The binder covers a surface of argininosuccinate lyase from Alphaproteobacteria that is built from strands and their adjoining loops. Acidic side chains dot this face, interspersed with hydrophobic patches and an arginine.

Target sequence: MRYGFAALLATVVASPALAEDLVFTLVNESSHTIVEMYVSPVEQEDWGENILTVEEVAPGTGGDVTIADGLDVCDYDIRLVSAEGGDTNVTQNLCEMTTLTVSD

Starting antibody Fv: VH: EVQLVQSGAEVKKPGESLKISCKGSGYDFTNYGIGWVRQMPGKGLEWMGMIMPVPLYAYYSEKFKVQVTISADKSISTAYLQWSSLKASDTAMYYCARLVYTFGDFSGYWGQGTLVTVSS VL: DIVMTQTPLSLSVTPGQPASISCRSSQSVLFSRYYNRLHWYLQKPGQSPQLLIYEASYRASGVPDRFSGSGSGTDFTLKISRVEAEDVGVYYCMQRYQKQSTFGQGTKVEIK

Binder residues carry H: for the heavy chain or L: for the light chain, and target residues have no prefix. Numbering runs sequentially along each chain. Every structure here, like every gain, loss or tie, is a computed estimate rather than a measurement. Each variant is made from the current lead and compared with it, beginning with the starting design.

What does H:P55R do in CDR-H2?

Result: Predicted binding is weaker. H:Pro55 rests against Asp75, Thr91 and Gln92, whereas the arginine variant cannot be placed reliably. A positive charge near Asp75 looks attractive, but the long side chain may not fit. The swap is dropped.

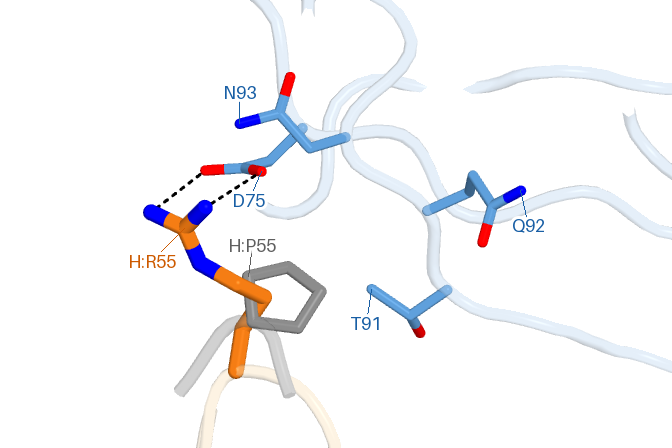
H:P55R near Asp75, Thr91 and Gln92, with the old side chain gray, the new one orange and target residues blue. Each close-up shows one of several predicted models, with close polar atoms joined by dashes; the description keeps to bonds found in a majority of the models.

How does H:Y57I + L:S32Y fare?

Result: It scores below the current lead. H:Tyr57 in CDR-H2 lies against Val42 and Glu43, while L:Ser32 in CDR-L1 only grazes Glu36, Tyr38 and Val81. The variant's pose is uncertain, and either the lost ring or the added bulk could be responsible.

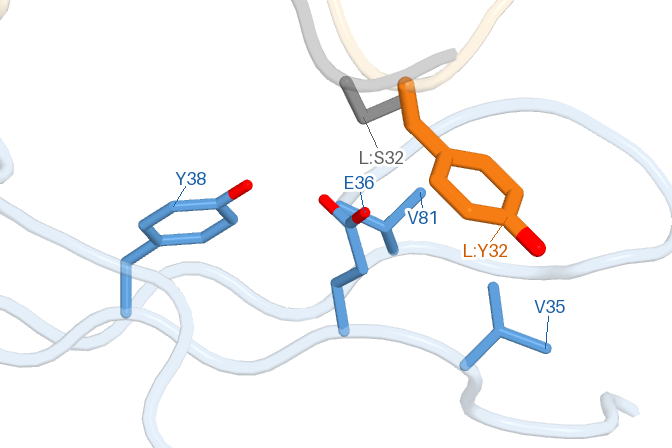
L:S32Y beside Val35, Glu36, Tyr38 and Val81.

What follows from H:Y59T in CDR-H2?

Result: The variant is far inferior by the score. H:Tyr59 touches Val42 and Asp77 and hydrogen-bonds to the latter. No dependable arrangement emerges with threonine, which keeps a hydroxyl but probably lacks the reach.

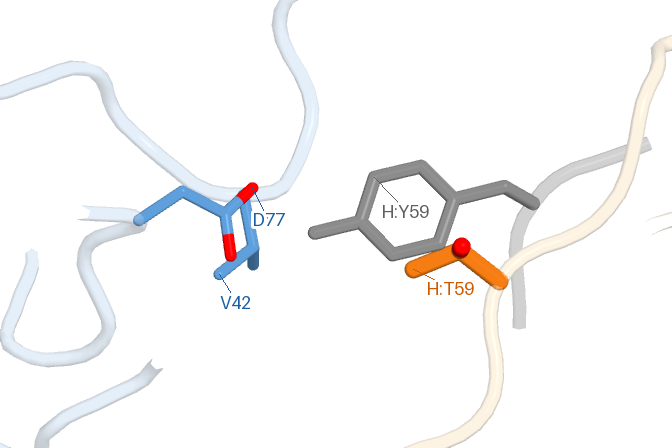
H:Y59T with Val42 and Asp77.

And H:Y59E at the same position?

Result: Predicted binding is much weaker, and the model settles on no clear pose. Glutamate removes the ring beside Val42 and offers Asp77 a like charge in place of a hydrogen-bond donor, both plausible costs.

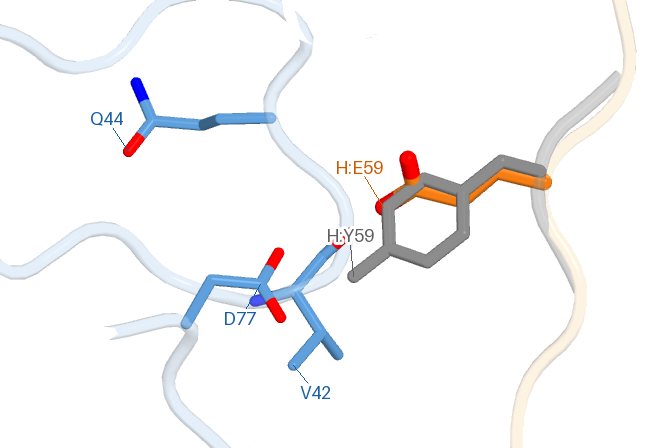
H:Y59E with Val42, Gln44 and Asp77.

Where does H:Y59F + L:F31D rank?

Result: It falls below the current lead, with no trustworthy placement. H:Phe59 lacks the hydroxyl that bonds to Asp77. In CDR-L1, aspartate replaces a ring nestled against Tyr38, Trp47 and Arg79. The drop is smaller than with threonine or glutamate at H:59, hinting that a ring there has value, though the two swaps cannot be separated.

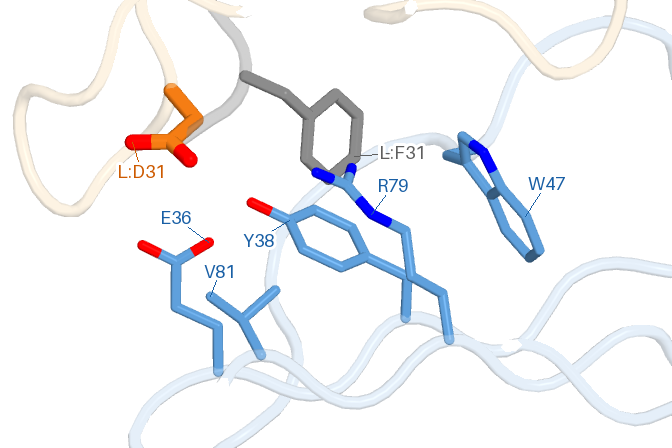
L:F31D among Tyr38, Trp47, Arg79 and Val81.

What is the effect of H:F103Y + L:K99R?

Result: The pair scores far below the current lead. H:Phe103 in CDR-H3 occupies a patch that includes His32, Leu80, Thr88 and Val102. L:Lys99 in CDR-L3 forms a salt bridge with Asp77 and hydrogen-bonds to Ser40 and the backbones of Pro41 and Gln44. The new contacts are uncertain, but such closely surrounded sites may reject even conservative swaps.

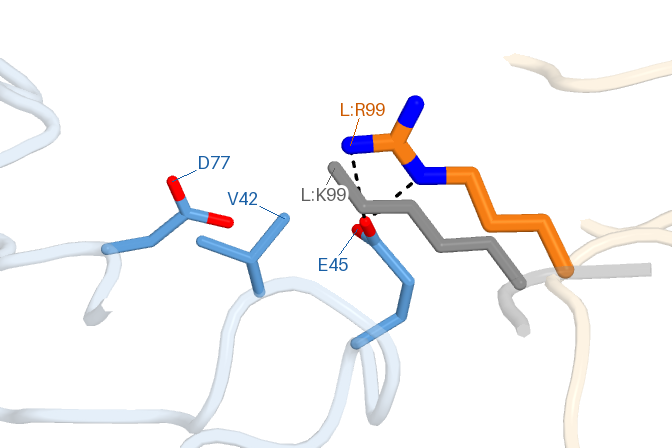
L:K99R near Val42, Glu45 and Asp77, with the old binder laid onto the new pose.

How does H:Y57D compare?

Result: Predicted binding is far weaker, and no convincing pose is found. Aspartate probably cannot cover Val42 as tyrosine does, and its charge may be unwelcome beside Glu43.

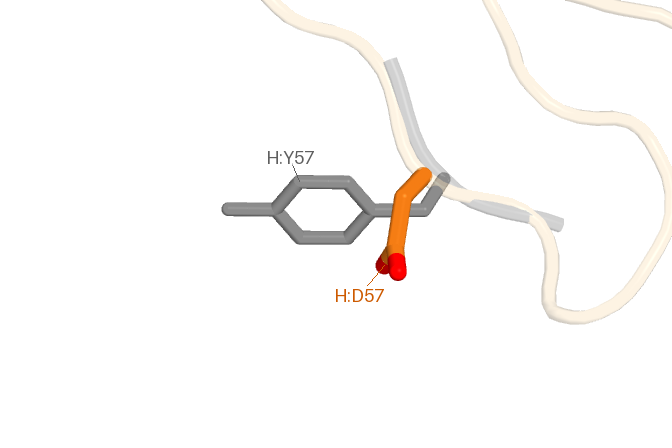
H:Y57D with the old binder laid onto the new pose and no target residue close enough to draw.

What happens with L:Y35R in CDR-L1?

Result: The score is about level, so the starting design remains the current lead. L:Tyr35 contacts Val81, Gly85 and Gly86 and hydrogen-bonds to the backbones of Ser82 and Gly85. Arginine keeps only the contact with Gly85, suggesting that the tyrosine adds little net benefit. A close approach of like charges, H:Glu62 and Glu45, also disappears and may offset some loss.

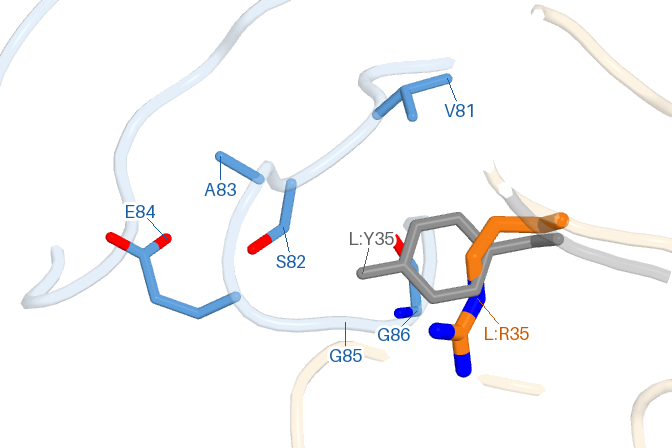
L:Y35R beside Val81, Ser82, Gly85 and Gly86.

What about L:Y35T?

Result: It is superior by the score and becomes the current lead. Threonine merely brushes Val81 and Gly86, but L:Glu55 in CDR-L2 now touches Gly86 and hydrogen-bonds to its backbone. A short side chain may allow a neighboring contact that the longer tyrosine and arginine do not.

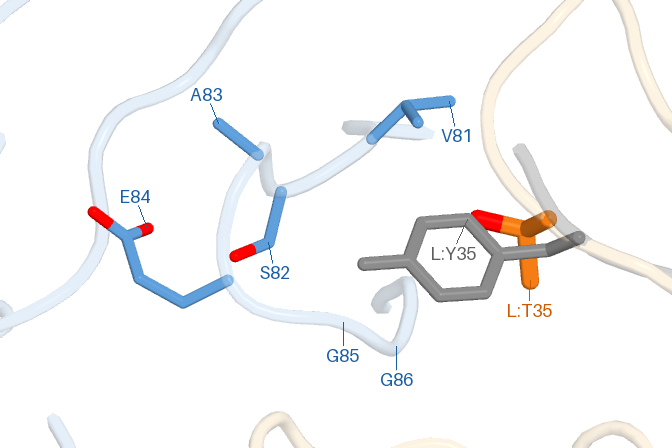
L:Y35T beside Val81, Ser82, Gly85 and Gly86.

What does L:K99R do on its own?

Result: Predicted binding is much weaker, with no reliable pose. Lysine's compact ammonium group links Ser40, Pro41, Gln44 and Asp77, and arginine's broad, flat tip probably cannot reproduce that geometry despite its equal charge. This swap could account for the earlier paired loss, leaving the effect of H:F103Y unknown.

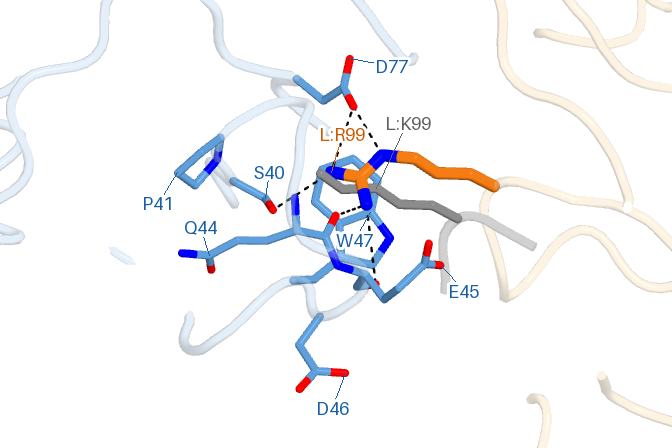
L:K99R among Ser40, Pro41, Gln44, Trp47 and Asp77.

How does H:M52K + H:P55V perform in CDR-H2?

Result: It scores above the current lead, and both swaps carry forward. H:Lys52 keeps methionine's contact with Thr91 and adds a salt bridge to Asp77. H:Val55 retains Asp75 and Thr91 but gives up Gln92. Nearby, H:Val54 meets Thr91, and H:Tyr59 gains a hydrogen bond to the Val42 backbone. Charge pairing and adjusted packing may both help, but neither swap is tested alone.

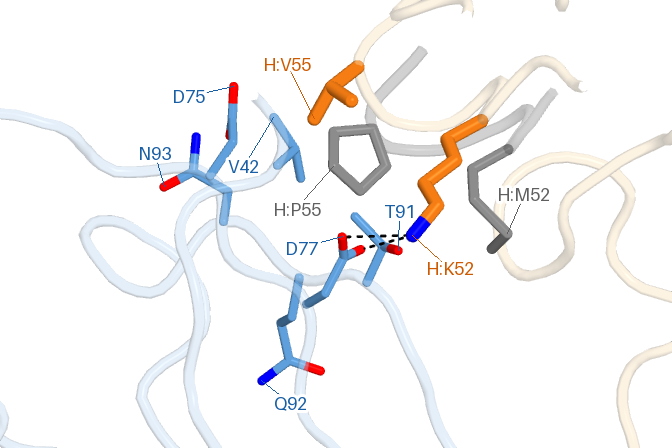
H:M52K + H:P55V with Val42, Asp75, Asp77 and Thr91.

What comes of H:Y57A + H:Y101N?

Result: By the score, this variant is far inferior. Alanine loses the contacts with Val42 and Glu43. In CDR-H3, the backbone hydrogen bond from H:Tyr101 to Thr88 gives way to faint contacts with Thr88, Asn89 and Val90. L:Gln98 also loses its hold on Asp46 and Trp47, so the disturbance appears to spread beyond the swapped sites.

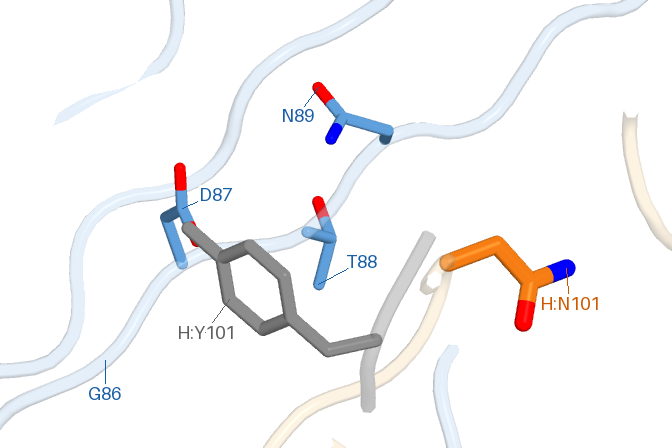
H:Y101N near Gly86, Asp87, Thr88 and Asn89.

Where does H:F103L + H:G104R in CDR-H3 land?

Result: It lands far below the current lead, and its pose is unresolved. Leucine may underfill the site where H:Phe103 meets residues including Ile34, Leu80 and Val102. Arginine may crowd the spot where H:Gly104 skims His32 and Gly85, or alter the loop's shape. Either swap could be responsible.

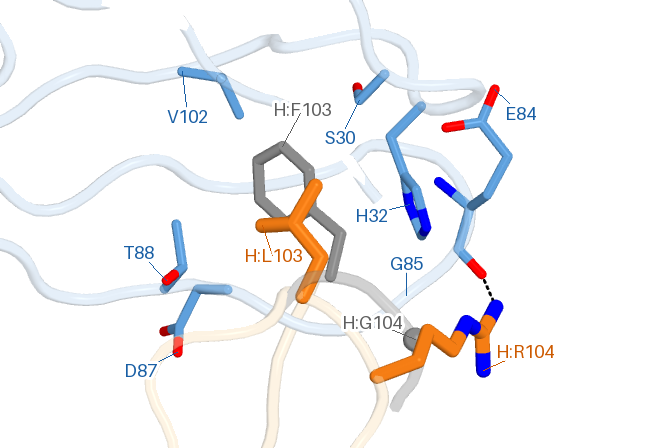
H:F103L + H:G104R near His32, Gly85, Thr88 and Val102.

What does L:R37S change in CDR-L1?

Result: Predicted binding is stronger, making this the current lead. L:Arg37 forms a salt bridge with Asp87 but also sits against the positive Arg79. Serine hydrogen-bonds to Arg79 instead. Elsewhere, L:Thr35 bonds to Asp87, H:Lys52 bonds to Thr91, and H:Phe103 reaches Ser30. Relieved repulsion and these new contacts seem to outweigh the lost salt bridge.

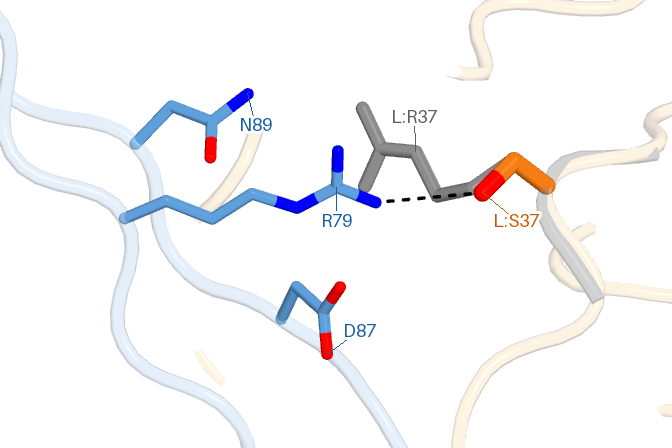
L:R37S with Arg79, Asp87 and Asn89.

How does L:F31V fare?

Result: The variant is inferior by the score. L:Phe31 lies against Tyr38, Trp47, Arg79 and Val81, whereas valine makes only glancing contacts and misses Trp47. The bond from L:Thr35 to Asp87 also goes. Hydrophobic character alone appears insufficient without the ring's breadth.

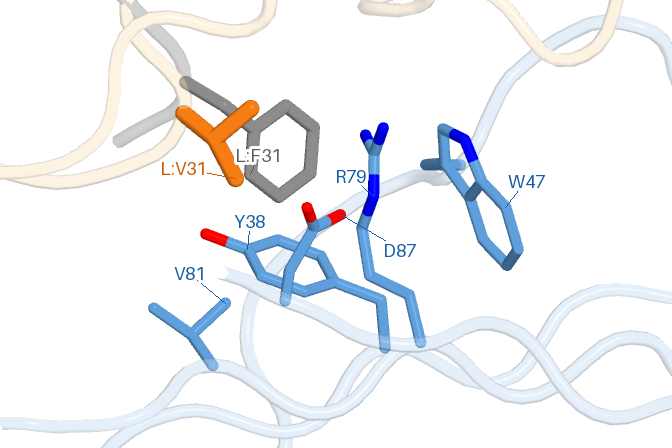
L:F31V among Tyr38, Trp47, Arg79 and Val81.

What is the outcome of H:L99E + L:R96Y, in CDR-H3 and CDR-L3?

Result: The pair scores above the current lead and is kept. H:Leu99 has no steady target contact, and glutamate only grazes Asn89. L:Tyr96 brushes Arg79, as the arginine does, and also Asp87.

These light contacts do not explain the gain, which may be indirect. H:Tyr101 and H:Thr102 gain hydrogen bonds to the backbones of Ser103 and Asp87, respectively, and the H:Phe103 backbone bonds to His32. In exchange, H:Lys52 loses its salt bridge and H:Phe103 some of its packing. Removing a positive charge near Arg79 may also help, though neither swap is isolated.

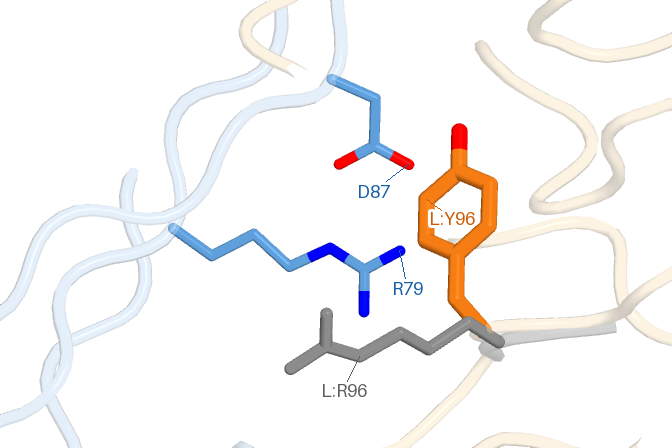
L:R96Y beside Arg79 and Asp87.

How does L:S37D compare?

Result: Predicted binding is weaker, so serine stays. Aspartate turns the hydrogen bond with Arg79 into a salt bridge but lies close to the negative Asp87, and the L:Tyr97 backbone loses its bond to Arg79. Between opposite target charges, either sign apparently meets repulsion along with attraction.

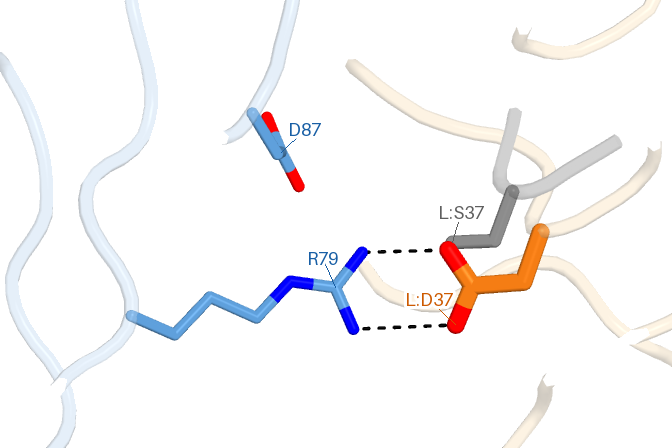
L:S37D with Arg79 and Asp87.

The best design overall carries H:M52K + H:P55V + H:L99E + L:Y35T + L:R37S + L:R96Y. It scores far above the start, and its interface is predicted with confidence.

Its sequence: VH: EVQLVQSGAEVKKPGESLKISCKGSGYDFTNYGIGWVRQMPGKGLEWMGMIKPVVLYAYYSEKFKVQVTISADKSISTAYLQWSSLKASDTAMYYCAREVYTFGDFSGYWGQGTLVTVSS VL: DIVMTQTPLSLSVTPGQPASISCRSSQSVLFSRYTNSLHWYLQKPGQSPQLLIYEASYRASGVPDRFSGSGSGTDFTLKISRVEAEDVGVYYCMQYYQKQSTFGQGTKVEIK

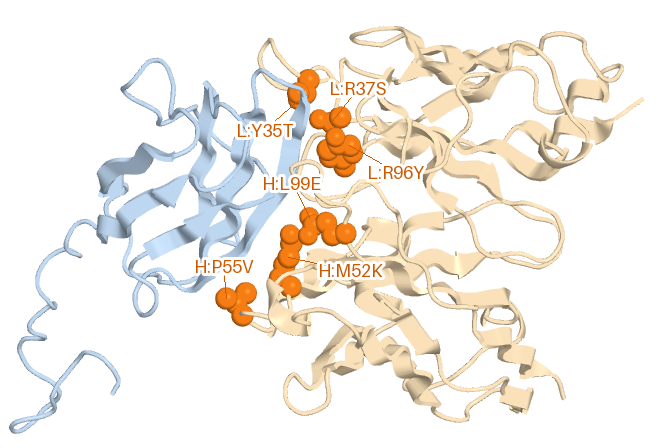
The whole final complex, with the target pale blue, the binder pale orange and side chains that differ from the start as orange spheres.

Against this target, the predictions favor an interface carried by aromatic side chains and a precisely placed lysine. H:Tyr57 covers Val42 and Glu43, H:Tyr59 links Val42 and Asp77, and L:Phe31 lies against Tyr38 and Trp47. H:Phe103 fills the patch around Leu80 and Val102, although its evidence comes only from paired swaps. L:Lys99 ties Asp77 to Ser40 and the loop that follows.

Around these anchors, the predictions prefer small, neutral hydroxyl side chains at L:35 and L:37. They also favor two pairs: lysine at H:52 with compact valine at H:55, and glutamate at H:99 with tyrosine at L:96. They argue against shrinking the aromatic anchors or making them acidic, against arginine at L:99 or H:55, and against either charge at L:37, where a salt bridge to one target residue brings a like charge close to another.